Researcher: The target is a NEW3 domain-containing protein from Alcanivorax: MAKSGSEVRKLFVTLSQTGTPLPGNEAPVSEGLSLAVRFLVNDRPINPVSLTQGQDFTAQVTVTNTGSRLLEDVALTQILPSGWQLTSSRLDGSASNNEKVTYQDLRDDRVMHYFDLKPGSNNALTLSVDLNASFAGRFYLPAWTVEAMYDGRRQARSKGQWVEVKK

The starting binder is a nanobody, numbered sequentially along its chain: EVQLVESGGGLVQAGGSLRLSCAASGSTSSTYSQRWYRQAPGKQRELVASISSDGRARYVDSVKGRFTISRDNAENTLYLQMNSLKPEDTAVYYCWDLRKGPLLKSYWGQGTQVTVSS

A model of the two together, with the target as the first chain:
């Protein structure tokens, strides 16, 4: 495989990846933020490793500020595998939680949500993204990330995995 | 609030063509993704085609090469060109539109009947 070589080649492999992390290279991280990801069908946890084409499901993400100070402009980035399609998003919990998201930034392969986040688990934000397993195939689900845009390198990320949409 | 109105359905002989339209009104929010679904009697609603915000179209296998999804952003209208129609394409066709806002929200049209006679 072309990936073998010197430590300089290892650096070049990392630098040569354009816009998408290499599959399996994203390690979980939690520094000042935590990120929990669950996938649900009918409110029951599932493993999305294999889904039937046409299946509706939800990705539920909980973000907690594990530091001691308010974090402003926290960005949650969810890159979707190309076989999955968005159907909606919502904040879980009381109606007042819908006011915590300041805006979305949507691109063809990802959805980003921005919010402020007070410290402590009682202030955690839970965001649900409703999805459909629309196109059959095998796809990489990259790590999802959360980071504070202005307050150093406060970050967390999930672990990526391969997923399949079966006909 | 967004309203979606489909048109262009009807009765057509196998091998024929129809063009479905879906006009959107009632919103200042921008569209993120648009799709056509269909539902035959007694069956679950199924995806037919989707078009992303950058205009990239995708199709389920049963319609590839026969159907084309497109949109006219100036007219706020989504299209489905259906060629080489088969009796198994008989269904109510629905447009679906996912809109940006503080959170994503989807909208459904009321549907238009397509009947393909053998």
């Amino acid at each position: 495989m072309a990936k073998s070589g010197s430590e300089v080649r290892k650096l070049f492999v990392t630098l040569s990846q354009t816009g998408t992390p290499l599959p399996g290279n994203e390690a979980p991280v939690s520094e000042g933020l935590s990120l929990a990801v669950r996938f649900l069908v009918n409110d029951r946890p599932i493993n999305p490793v294999s889904l039937t084409q046409g299946q509706d499901f939800t990705a539920q993400v909980t973000v907690t500020n594990t530091g001691s100070r308010l974090l402003e402009d926290v960005a949650l980035t969810q890159i979707l595998p190309s076989g999955w399609q968005l159907t909606s998003s919502r904040l879980d919990g009381s109606a007042s939680n819908n006011e915590k998201v300041t805006y979305q930034d949507l691109r063809d392969d990802r959805v980003m949500h921005y919010f402020d986040l007070k410290p402590g688990s009682n202030n955690a934000l839970t965001l649900s993204v409703d999805l459909n397993a629309s196109f059959a195939g095998r796809f990489y689900l990259p790590a999802w990330t959360v980071e504070a845009m202005y307050d150093g390198r406060r970050q967390a990320r999930s672990k990526g995995q391969w997923v399949e949409v079966k006909k | 609030e967004v309203q979606l109105v489909e048109s262009g359905g009807g009765l057509v002989q196998a091998g024929g063509s129809l063009r479905l339209s879906c006009a959107a009104s009632g919103s200042t929010s921008s569209t993120y993704s648009q799709r056509w679904y269909r539902q035959a009697p007694g069956k679950q609603r199924e995806l037919v085609a989707s078009i992303s915000s950058d205009g990239r179209a995708r199709y389920v296998d049963s319609v590839k090469g026969r159907f084309t999804i497109s949109r006219d952003n100036a007219e706020n209208t989504l299209y489905l060109q259906m060629n080489s129609l088969k009796p198994e394409d008989t269904a109510v066709y629905y447009c679906w539109d996912l809109r940006k806002g503080p959170l994503l929200k989807s909208y459904w049209g009321q549907g238009t009947q397509v009947t393909v006679s053998s």

Where does it sit?

Modeller: Against the target's strands around Gln85 and Leu106, and loops carrying Asp108 and Phe135. Every structure and binding effect here comes from computational prediction, not measurement.

Researcher: What do the binder edits Asp54Lys and Ser106Asp do?

Modeller: They are predicted to diminish binding greatly. Lysine replaces a CDR2 acid beside target Asp108, which looks sensible, while CDR3's Ser106 only brushed target Thr87. No reliable pose emerges, and neither edit can be singled out.

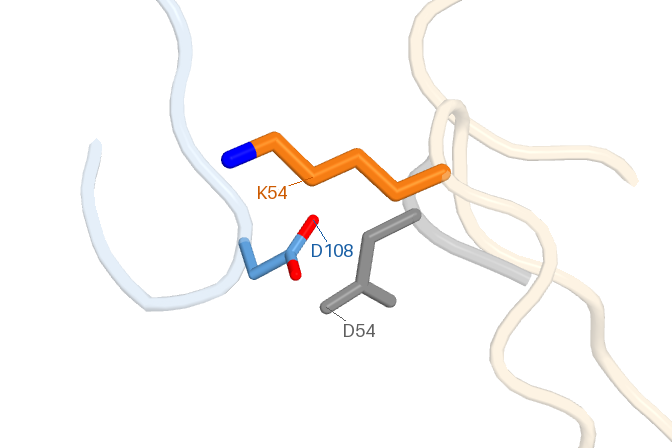
Asp54Lys near target Asp108, with the old side chain gray, the new one orange and target residues blue. Each close-up shows one of several predicted models, with close polar atoms joined by dashes; the text follows the consensus of the predictions, so the two can differ.

Researcher: And Pro102Ser with Leu104Tyr, both in CDR3?

Modeller: Affinity is expected to fall sharply. Pro102 made little contact, but Leu104 nestled among target Leu86, Ser88 and Leu106 and hydrogen-bonded to target Ser89. Tyrosine may be too bulky there, though the pose is uncertain.

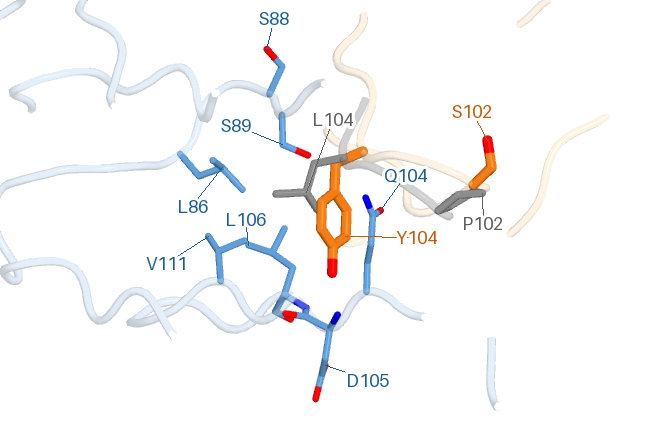
Leu104Tyr and Pro102Ser with target Leu86, Ser89 and Leu106.

Researcher: What about Tyr59Met with Pro102Ser?

Modeller: This variant is predicted to impair binding and has no dependable pose. CDR2's Tyr59 only grazed target Phe135, so the old contacts explain little.

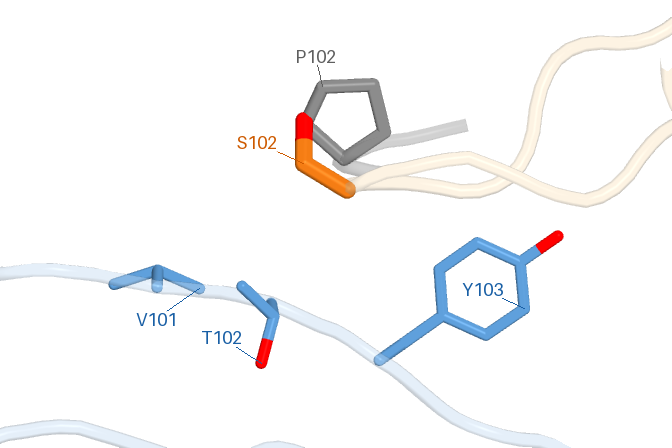
Pro102Ser near target Val101, Thr102 and Tyr103.

Researcher: Ser53Gln and Arg58Gly, in CDR2?

Modeller: They are expected to reduce affinity severely. Ser53 hydrogen-bonded to target Asp108, while Arg58 reached target Ser82's backbone and lay against Phe135. Glycine has no side chain for either job, which may contribute to the unresolved pose.

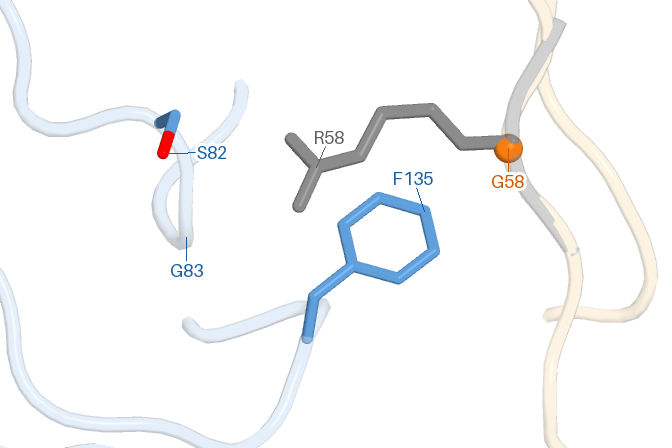
Arg58Gly on the earlier pose, with target Ser82 and Phe135.

Researcher: How do Ser50Glu and Leu104Asp fare?

Modeller: The pair is predicted to boost binding, making this the best design so far. CDR2's Glu50 keeps serine's hydrogen bond to target Gln85. The pose shifts, and Asp104 leaves target Ser89 to hydrogen-bond with the backbone of target Gln104 and Leu106, despite the like charge of Asp105. In CDR1, Tyr32 moves from target Leu86 and Leu106 toward Asp108, which binder Ser33 now hydrogen-bonds.

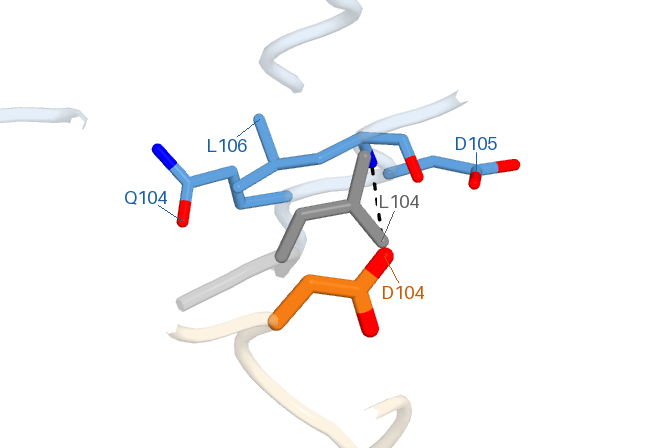
Leu104Asp with target Gln104, Asp105 and Leu106.

Researcher: From that design, Glu50Ser with Leu98Ala?

Modeller: A large loss of affinity is expected, with no trustworthy pose. Glu50 bonded to target Gln85, and CDR3's Leu98 made a hydrophobic contact with target Leu106 that alanine may be too short to keep.

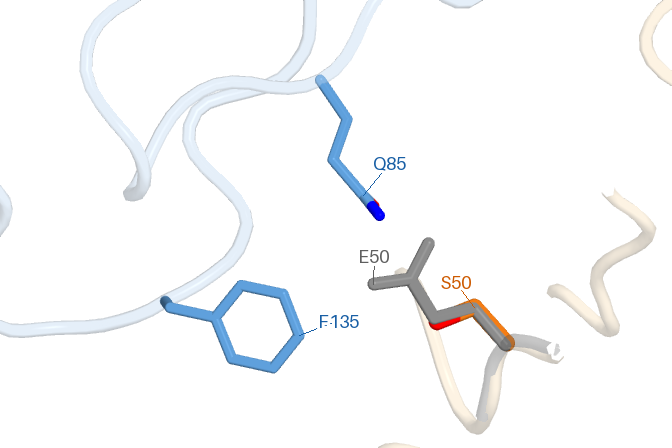
Glu50Ser on the earlier pose, with target Gln85 and Phe135.

Researcher: Asp104Tyr alone?

Modeller: It is predicted to impair binding heavily. The pose becomes uncertain, plausibly because a large ring cannot reproduce aspartate's short-range hydrogen bond to target Leu106's backbone.

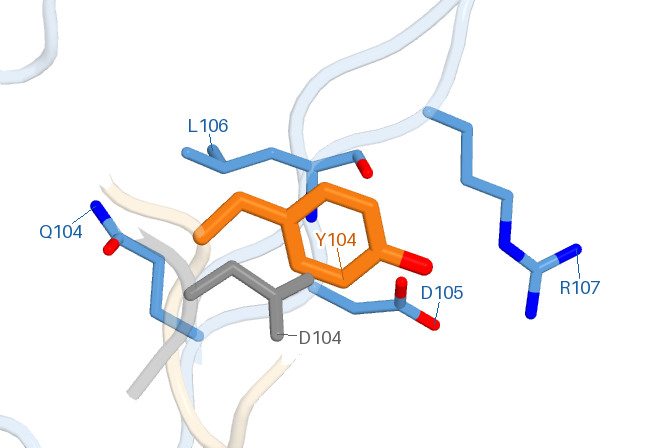
Asp104Tyr on the earlier pose, with target Gln104 through Arg107.

Researcher: Ser52Thr with Asp104Leu?

Modeller: Together they are expected to reduce affinity greatly, and the binder cannot be placed reliably. CDR2's Ser52 hardly reached target Asp108. Leucine's side chain cannot hydrogen-bond as Asp104 did, but threonine's added bulk could also matter.

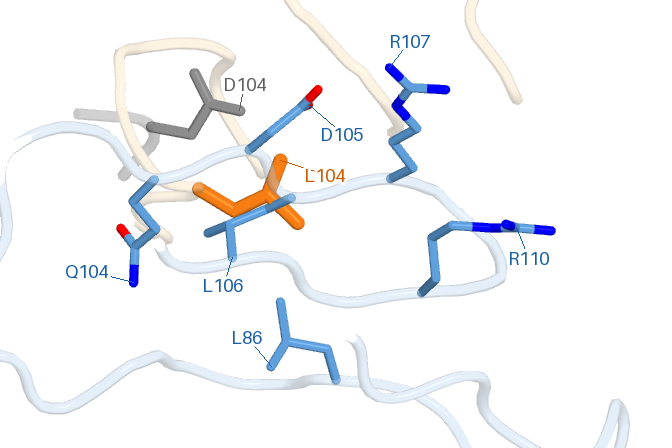
Asp104Leu on the earlier pose, with target Gln104 through Arg107.

Researcher: What happens with Tyr32Gln and Ser106Tyr?

Modeller: Predicted binding diminishes steeply. Tyr32's ring rested against target Arg107 and Asp108, and binder Ser106 bonded to target Thr87's backbone. Losing the ring or crowding that bond could explain the lack of a settled pose.

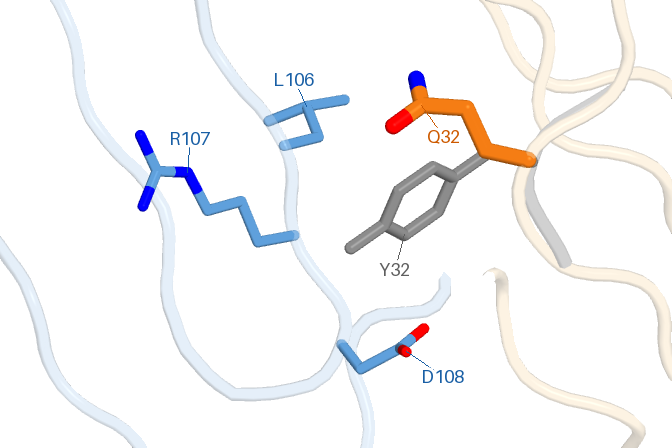
Tyr32Gln with target Leu106, Arg107 and Asp108.

Researcher: Ser53Tyr alone?

Modeller: Expected affinity is essentially unchanged, and the edit is not kept. Serine's backbone and side chain both bonded to target Asp108, whereas tyrosine just skims it, and binder Glu50 now lies near that acid. Those bonds appear dispensable.

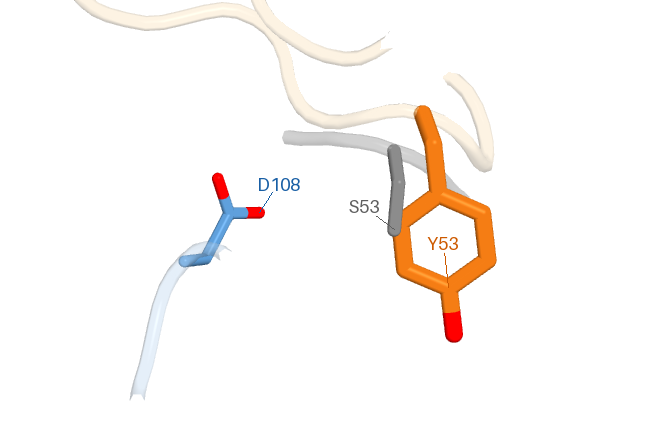
Ser53Tyr beside target Asp108.

Researcher: And Arg58Leu?

Modeller: It is predicted to impair binding. Leucine keeps arginine's contact with target Phe135 and adds Phe139, but the pose shifts. Binder Ser33 and Ser53 each lose a bond to target Asp108, and framework Leu47 leaves target Ser134. The extra hydrophobic contact apparently fails to compensate.

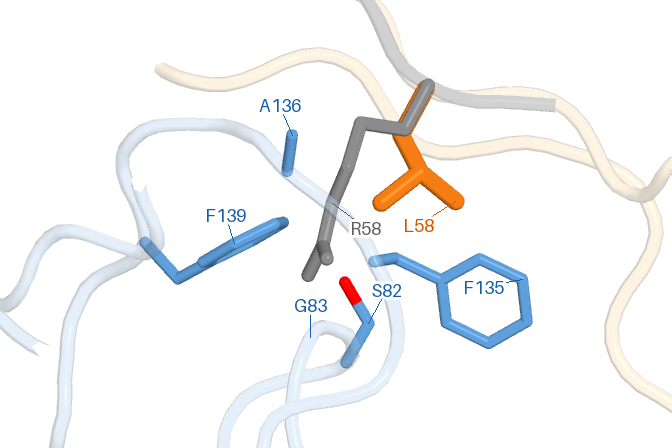
Arg58Leu with target Ser82, Phe135 and Phe139.

Researcher: Glu50Ser by itself?

Modeller: This is expected to enhance affinity and becomes the best design so far. Serine gives up the bond to target Gln85, and binder Gln44 loses one to target Gln55, but Arg58 regains target Ser82's backbone. Only Leu104Asp now differs from the start, so it earns credit for the earlier gain. The result also implicates Leu98Ala in that earlier pair's loss.

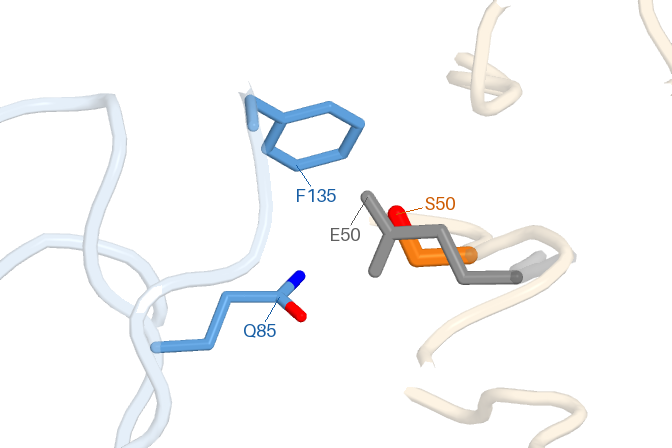
Glu50Ser with target Gln85 and Phe135.

Researcher: From there, Arg35Gln with Asp104Tyr?

Modeller: They are predicted to diminish binding drastically. CDR1's Arg35 lay against target Gln85 and bonded to Leu86's backbone; the shorter glutamine scarcely reaches either. Tyr104 still touches target Leu106 but loses the hydrogen bond. Binder Ser33 and Trp96 also lose bonds, to target Asp108 and Thr87 respectively.

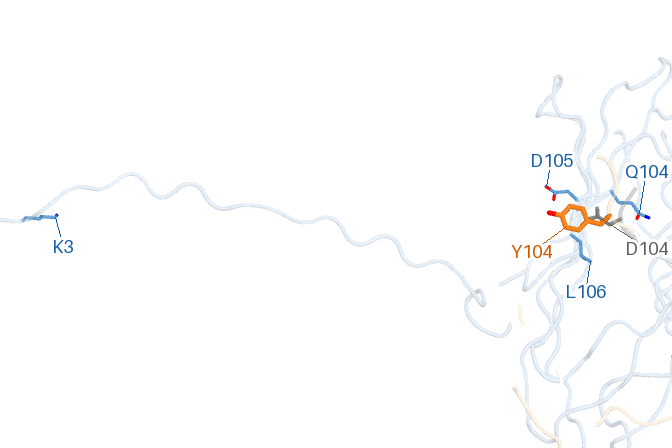
Asp104Tyr with target Gln104, Asp105 and Leu106.

Researcher: Pro102Trp with Asp104Arg?

Modeller: Expected affinity drops far, leaving no credible pose. Arginine might complement target Asp105, but it replaces the short acceptor that bonded to target Leu106. Tryptophan also adds bulk where proline only brushed target Tyr103 and Gln104, so the cause is unclear.

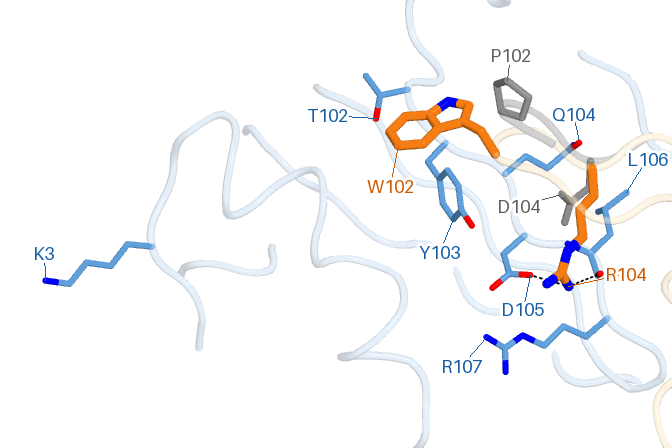
Asp104Arg and Pro102Trp with target Thr102 through Arg107.

Researcher: Ser52Ala with Pro102Ser?

Modeller: These are predicted to improve binding, and both carry forward. Ala52 grazes target Asp108 as serine did, Ser102 makes no lasting contact, and binder Arg45 loses a salt bridge to target Asp56. The contacts do not explain the gain, and neither edit can claim it alone.

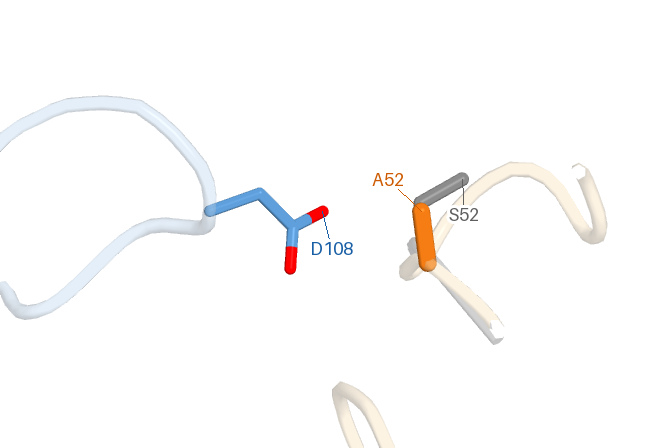
Ser52Ala near target Asp108.

Researcher: Ser33Arg with Gly101Leu?

Modeller: The variant is expected to reduce affinity greatly and has no convincing pose. Arginine may not fit where Ser33 bonded to target Asp108. Gly101 had no stable contact, but leucine could restrict CDR3's shape.

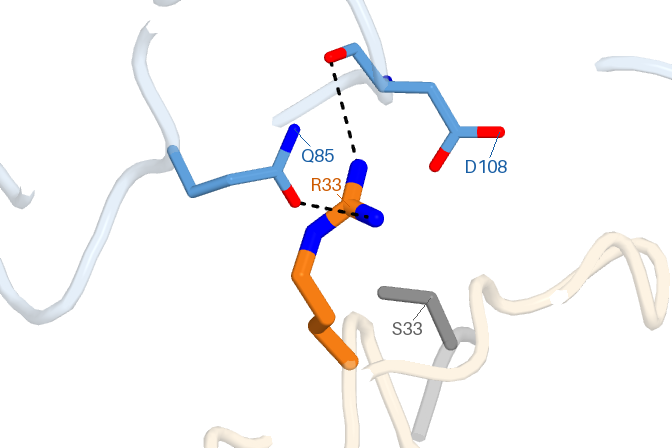
Ser33Arg with target Gln85 and Asp108.

Researcher: Which design comes out best overall?

Modeller: The one carrying Ser52Ala, Pro102Ser and Leu104Asp, predicted to bind far better than the start, with a confidently modelled interface: EVQLVESGGGLVQAGGSLRLSCAASGSTSSTYSQRWYRQAPGKQRELVASIASDGRARYVDSVKGRFTISRDNAENTLYLQMNSLKPEDTAVYYCWDLRKGSLDKSYWGQGTQVTVSS

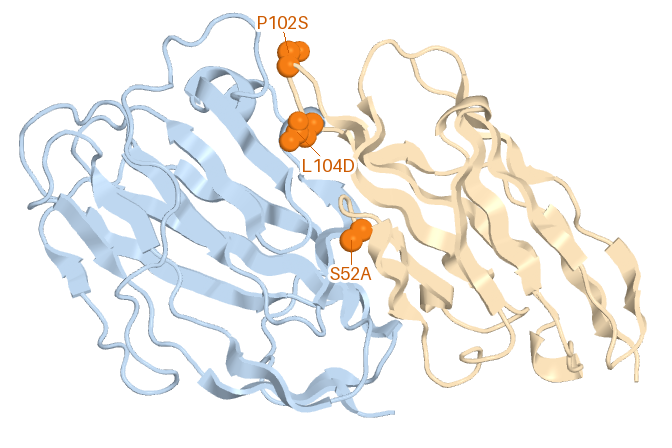
The final complex, target pale blue and binder pale orange, with changed side chains as orange spheres.

Researcher: So what does this target want?

Modeller: The predictions favor hydrogen bonds to its strand backbone, with hydrophobic contacts alongside. The clearest preference is aspartate at binder position 104, bonding to target Leu106. Binder Arg35 bonds to target Leu86's backbone, and Trp96 and Ser106 to Thr87's. Leucine at binder position 98 covers target Leu106, and arginine at 58 spans target Ser82 and Phe135. Serine is preferred to glutamate at binder position 50, facing target Gln85.

Binder Tyr32 and Ser33 meet target Asp108, though their edits come only in pairs, while position 53 tolerates tyrosine. Binder Lys100 and Asp61 form salt bridges with target Asp105 and Lys167, and Leu47 rests on target Phe135, all untested by edits.

The predictions argue against bulk at binder position 104, shortening Leu98 and making position 58 purely hydrophobic. Nor is charge matching a safe guide: every variant placing a new positive residue near target Asp105 or Asp108 is predicted to bind much worse, although each includes a second edit.